The starting design was a nanobody set against a DUF4258 domain-containing protein from Elioraea, resting mainly on its CDR3 loop. Every structure and every effect on binding described here was computed, and none was measured.

Target sequence: MIGTRVAIEAGAPVLTPAQMAAALGLDERALRDELRAGRVFSLVERGEGRDAGRLRGRLRWRSLEVVLVIDADGTVLEMARSGEWRR

Starting nanobody: DVQLVESGGGLVNPGGSLRLSCAASGRTSSTYTTGWFRQAPGKEREFVVAIIGSRPINDAVSLEGRFTISRDNAKNTVYLQINSLRPEDTAVYYCASQNVFLSNPGNKDDFYAYWGQGTLVTVSS

A model of the two together, with the target as the first chain:
């Protein structure tokens, strides 16, 4: 996902099904089933502090939360998953 | 979560116009992506047009520019303006919504979680 460009629509990142599936660690069929059931959520927030002028796309599915930090041109700069140990 | 109610269907002469409404209640944040579909008798349901936030996404090839989608956030309502109506536009029109930001849902109806009951548009021949 890092380095990938996503579309920006009305001030929000807009993902393809393939991009969203990859971010959540699902195949597209599983994603389709979860989307149809209303179990995938997303929201956008503006970056703060060091990330001012950037967007954060937040995806939630079950106990997983994926945060994408996205540049103004749609380039994914960072990706973090909840529950992952990074260090 | 969200309830969607279509209205504005009816009987209309060829060449006429209709405006369909998709009113949302409940968790209206679940309507960021709202689309219109239609199903003619004996045919598969087909995608007409969608709006993501305030930006329309449509299939201009299949619709010849006769369908215009718009949104009124103050009323939590999405509209479908249909101009130059033809007998082949006769169908039940459904609105559907999703709270995720998808740019190109592959199987368009498969990515929508919430659906209205439909409103019938009949264009006399």
């Amino acid at each position: 996902m890092i380095g990938t460009r996503v579309a920006i629509e009305a001030g929000a990142p807009v993902l393809t099904p393939a991009q969203m599936a990859a971010a959540l660690g699902l195949d597209e069929r599983a994603l389709r089933d979860e989307l149809r059931a209303g179990r995938v959520f997303s929201l956008v927030e503006r970056g703060e502090g060091r990330d001012a002028g950037r967007l954060r796309g937040r995806l939630r599915w079950r106990s997983l939360e994926v945060v994408l930090v996205i540049d103004a041109d749609g380039t994914v700069l960072e990706m973090a998953r909840s529950g992952e140990w990074r260090r | 979560d969200v309830q969607l109610v279509e209205s504005g269907g009816g009987l209309v002469n060829p060449g006429g116009s209709l405006r369909l409404s998709c009113a949302a209640s409940g968790r209206t944040s679940s309507t960021y992506t709202t689309g219109w579909f239609r199903q003619a008798p004996g045919k598969e349901r087909e995608f007409v047009v969608a709006i993501i936030g305030s930006r329309p996404i449509n299939d201009a090839v299949s619709l010849e520019g006769r369908f215009t989608i718009s949104r009124d956030n103050a009323k939590n309502t999405v509209y479908l303006q249909i101009n130059s109506l033809r007998p082949e536009d006769t169908a039940v029109y459904y609105c559907a919504s999703q709270n995720v930001f998808l740019s190109n849902p592959g199987n368009k109806d498969d990515f929508y979680a919430y659906w209205g009951q439909g409103t019938l548009v009949t264009v006399s021949s």

Residues are numbered sequentially along each chain, without an antibody scheme. In CDR3, Phe101 and Ser103 made backbone hydrogen bonds with target Leu15, Val100 and Leu102 lay against target Met20 and Leu35, and Asp110 and Phe111 met the helix carrying target Arg32. Tyr32 of CDR1 and Ile52 of CDR2 touched the target's strand residues Ala12 and Val14, respectively. Each design was compared with the template, meaning the best design up to that point.

Asparagine in place of Val100 was expected to reduce affinity. Valine had nestled among target Met20, Leu35, Val40, Phe41 and Ser42, and the variant could not be placed reliably. An amide probably suited this largely nonpolar patch poorly.

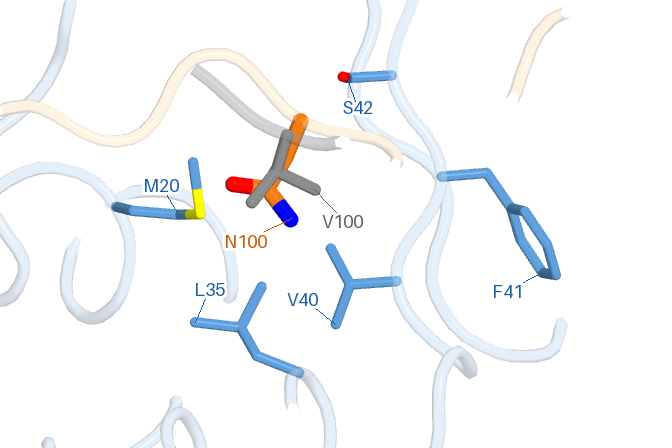
Asparagine in place of Val100 near target Met20, Leu35 and Phe41, with the old side chain gray, the new one orange and target residues blue. Each close-up shows one of several predicted models, with close polar atoms joined by dashes; a bond that most other predictions lack is treated as absent in the text.

With arginine in place of Ile52, glutamate in place of Asp110 and tryptophan in place of Phe111, predicted binding was improved, and this became the template. Arg52 kept the contact with target Val14 and added a salt bridge to Glu9. Glu110 still touched target Arg32 but lacked aspartate's salt bridge, while Trp111 stayed on target Pro17 and Arg32 and exchanged Leu35 for Leu31. The new charge pair or the larger ring may have helped, but their effects could not be separated.

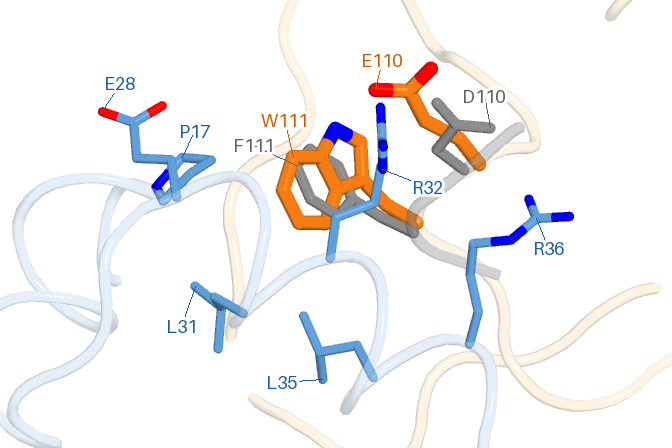
Tryptophan in place of Phe111 and glutamate in place of Asp110, near target Pro17, Leu31, Arg32 and Leu35.

On this template, asparagine in place of Val100 reduced predicted binding. The amide only grazed the patch that valine had filled, and Phe101 lost its packing against target Leu15, suggesting a looser seat for the loop.

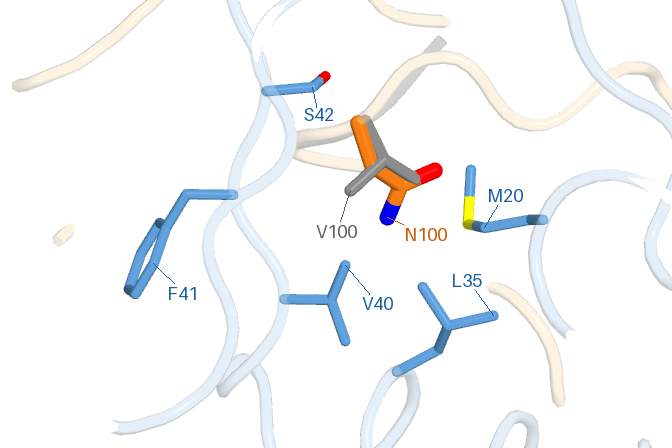
Asparagine in place of Val100, with target Met20, Leu35, Val40 and Ser42.

Histidine in place of Asn99, phenylalanine in place of Val100 and threonine in place of Ala113, all in CDR3, were together expected to reduce affinity sharply. In the template, Asn99 had paired with the backbone of target Ser42, and Val100 and Ala113 had both touched target Leu35. No dependable binding mode emerged. Crowding was plausible, since each side chain grew, but no single change could be blamed.

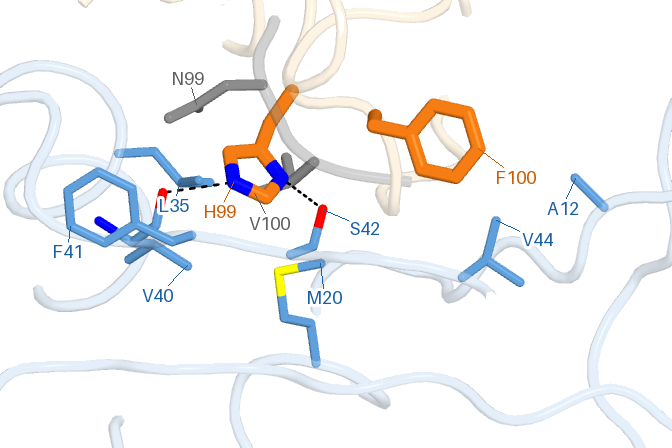
Phenylalanine in place of Val100 and histidine in place of Asn99, near target Met20, Leu35, Phe41 and Ser42.

Isoleucine in place of Thr31, in CDR1, greatly reduced predicted binding. Threonine had made no lasting contact with the target and the variant's position was uncertain, so the contacts did not explain the loss.

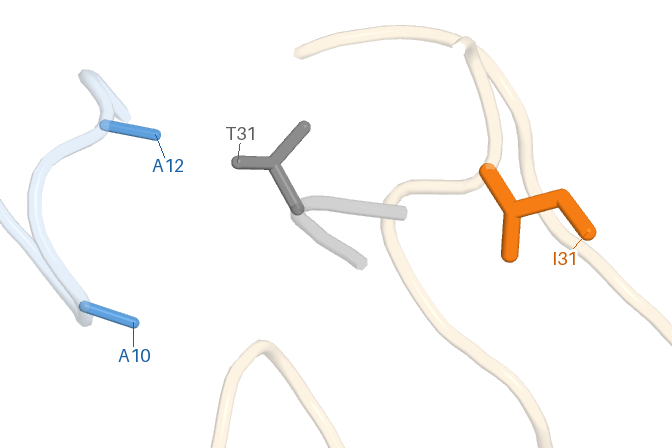
Isoleucine in place of Thr31, overlaid on the template's pose near target Ala10 and Ala12.

For isoleucine in place of Ala113, the prediction was a large reduction in affinity. Alanine's methyl group had rested on target Leu35, and the variant found no convincing fit. There may have been too little room for a branched side chain beside that helix.

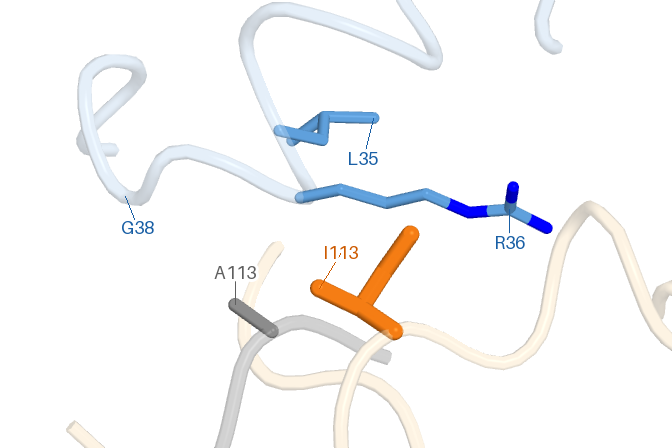
Isoleucine in place of Ala113, with target Leu35, Arg36 and Gly38.

Glutamine in place of Tyr112, in CDR3, left predicted binding much reduced. Tyrosine had only brushed target Arg36, yet without it the complex could not be modelled with confidence. Perhaps the ring supported the loop's own shape.

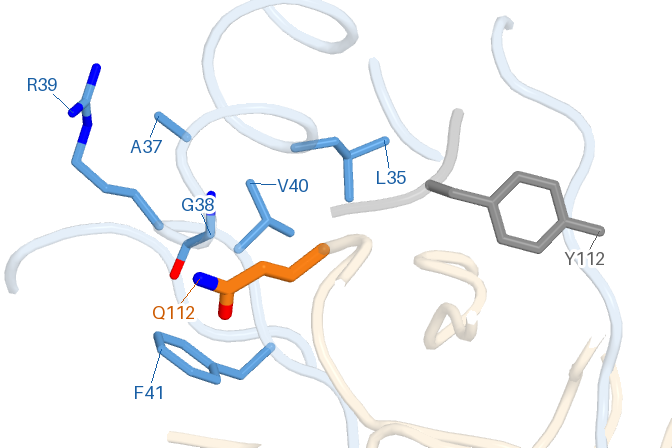
Glutamine in place of Tyr112, overlaid on the template's pose near target Leu35 through Phe41.

With tyrosine in place of Val100, predicted binding was essentially unchanged, and valine stayed. Tyrosine retained only target Leu35 from valine's patch, while neighbouring Phe101 gained target Ala12 and Val14 and lost packing against Leu15, Gly57 and Leu59. These shifts may have cancelled out.

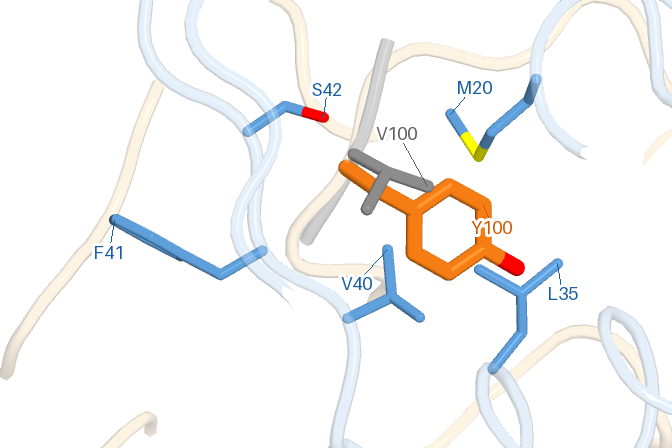
Tyrosine in place of Val100, near target Met20, Leu35 and Phe41.

Arginine in place of Gln98, in CDR3, was expected to enhance affinity greatly, and it was carried forward. Glutamine had no regular partner on the target, whereas arginine formed a salt bridge with Glu9, a likely source of the gain. The loop also seemed to resettle, since Asn99 lost its backbone bond with target Ser42 and Val100 left target Met20.

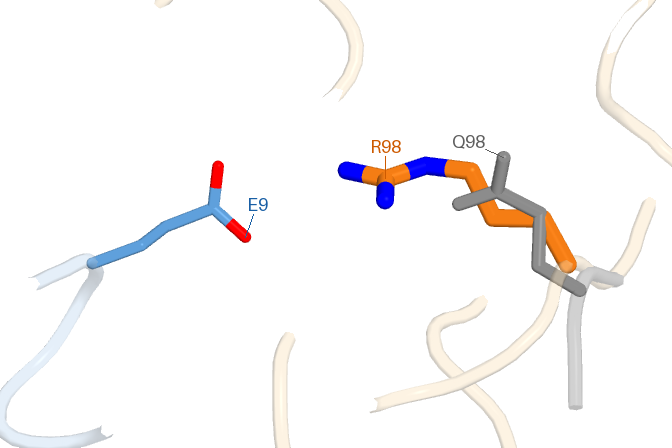
Arginine in place of Gln98, with target Glu9.

Asparagine in place of Val100, made on the Arg98 template, improved predicted binding and gave the new template. Valine by now touched only target Ser42, and asparagine made glancing contact with Ala12, Pro13 and Ser42. Meanwhile Arg52 recovered its salt bridge to target Glu9 and its contact with Val14. With position 100 already out of the nonpolar patch, an amide presumably no longer carried its earlier cost, and the benefit may have been indirect.

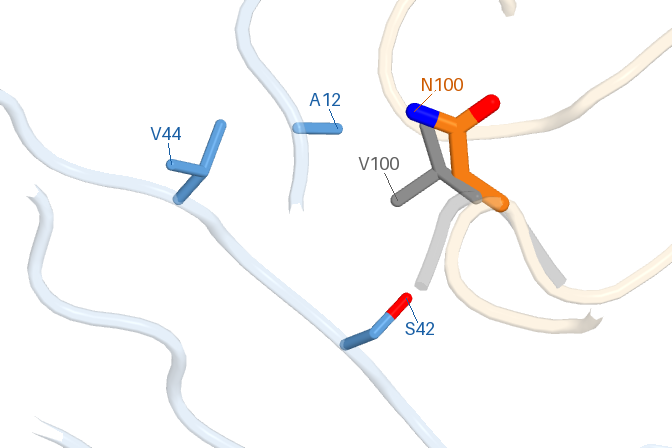
Asparagine in place of Val100, near target Ala12, Ser42 and Val44.

Histidine in place of Arg52 was expected to reduce affinity substantially. It still touched target Glu9 but lost the salt bridge and the contact with Val14, as might happen with a shorter, mostly neutral side chain. The nanobody's Arg55 paired with Glu9 instead, apparently without making up the difference.

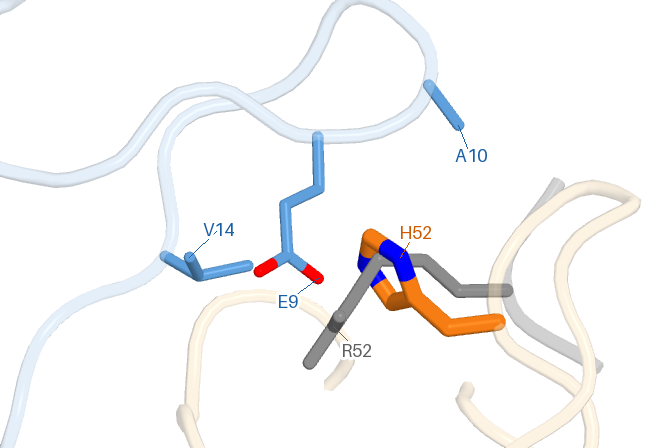
Histidine in place of Arg52, with target Glu9, Ala10 and Val14.

When leucine stood in place of Phe101, predicted binding was strongly reduced. Leucine kept the backbone bond to target Leu15 and reached Met20, but gave up the ring's contacts with Ala12, Leu43 and Val44. Arg52 also lost its salt bridge to target Glu9. Hydrophobicity alone seemed insufficient to replace a broad ring across these strands.

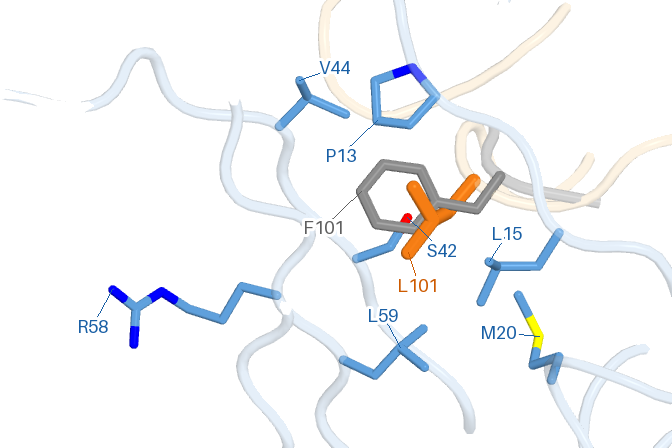
Leucine in place of Phe101, among target Pro13, Leu15, Met20, Val44 and Leu59.

Valine in place of Asn99 brought a large reduction in predicted binding. Asparagine had touched target Leu35 and hydrogen-bonded to Ser42 and the backbone of Val40. Valine lay against Leu35 and Ser42 but could supply neither side-chain bond, which probably accounted for the loss.

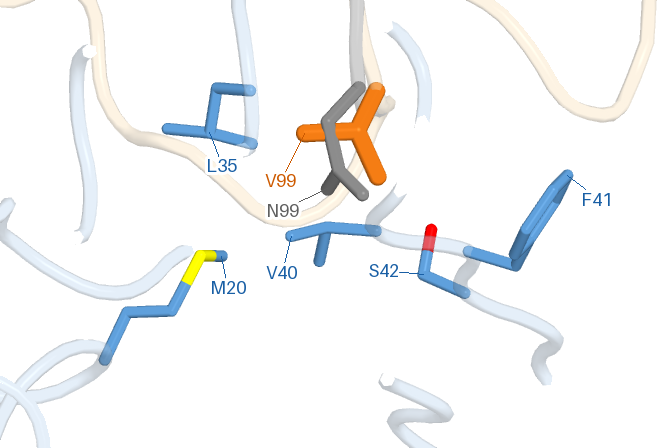
Valine in place of Asn99, near target Leu35, Val40 and Ser42.

Lysine in place of Arg52 left predicted binding about the same, and the template kept arginine. Lysine preserved the salt bridge to target Glu9 without touching Val14. Set beside the histidine result, this suggested that charge mattered more than that packing.

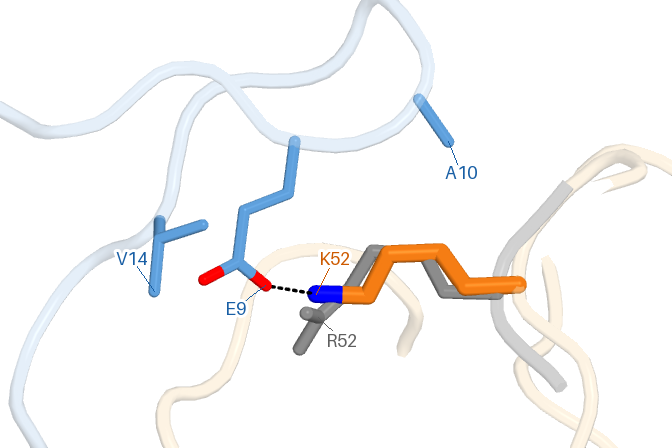
Lysine in place of Arg52, with target Glu9, Ala10 and Val14.

Phenylalanine in place of the nanobody's Tyr32 had no appreciable effect on predicted binding and was not adopted. By this stage tyrosine only skimmed target Phe41, and phenylalanine made no persistent contact, so the hydroxyl appeared dispensable.

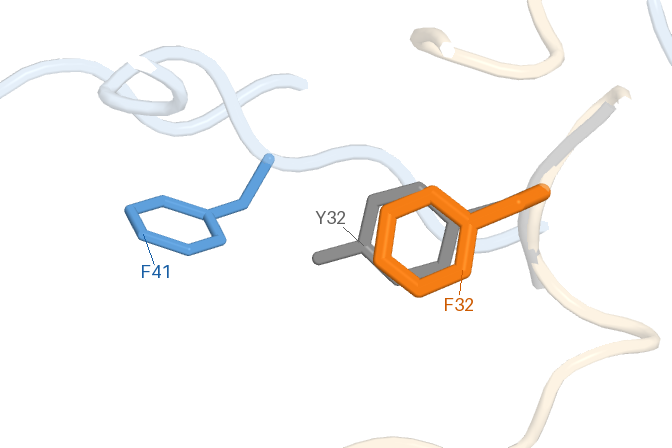
Phenylalanine in place of Tyr32, near target Phe41.

A design with methionine in place of Arg27 in CDR1, serine in place of Phe101 and aspartate in place of Glu110 was expected to reduce affinity severely. Met27 lost arginine's contact with target Phe41, while Asp110 kept glutamate's contacts with target Arg32 and Arg36. Ser101 held the backbone bond to target Leu15 and bonded to Ser42, but all the ring's packing vanished. The leucine result made that loss the leading suspect, although this design did not isolate it.

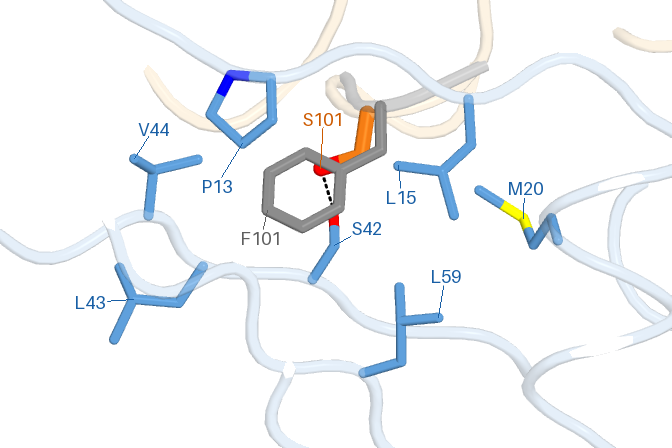
Serine in place of Phe101, among target Pro13, Leu15, Ser42, Val44 and Leu59.

The best design overall carried Arg52, Arg98, Asn100, Glu110 and Trp111. Its predicted binding was greatly improved over the start, and its interface was modelled with confidence.

Final nanobody: DVQLVESGGGLVNPGGSLRLSCAASGRTSSTYTTGWFRQAPGKEREFVVAIRGSRPINDAVSLEGRFTISRDNAKNTVYLQINSLRPEDTAVYYCASRNNFLSNPGNKDEWYAYWGQGTLVTVSS

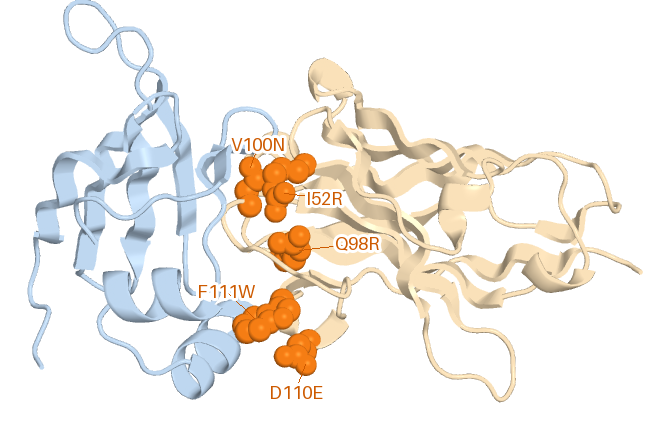
The whole final complex, with the target pale blue, the nanobody pale orange and side chains that differ from the start as orange spheres.

Against this target, the predictions favored a CDR3 that paired its backbone with target Leu15, spread Phe101 across the strands and offered a hydrogen-bonding Asn99 to target Val40 and Ser42. Hydrophobic Leu102 and Trp111 covered target Pro17 and Leu35, with Glu110 beside Arg32, though none of these was changed alone. A long, positively charged side chain at position 52 suited target Glu9. Arginine at 98 was also favored, although its salt bridge was not among the final contacts. Position 100 depended on its surroundings: valine did better than asparagine while it occupied the nonpolar patch, and the order reversed once Arg98 was present. The predictions argued against a smaller side chain at 101, a nonpolar one at 99, loss of charge at 52, extra bulk at 113, isoleucine at 31 and glutamine at 112.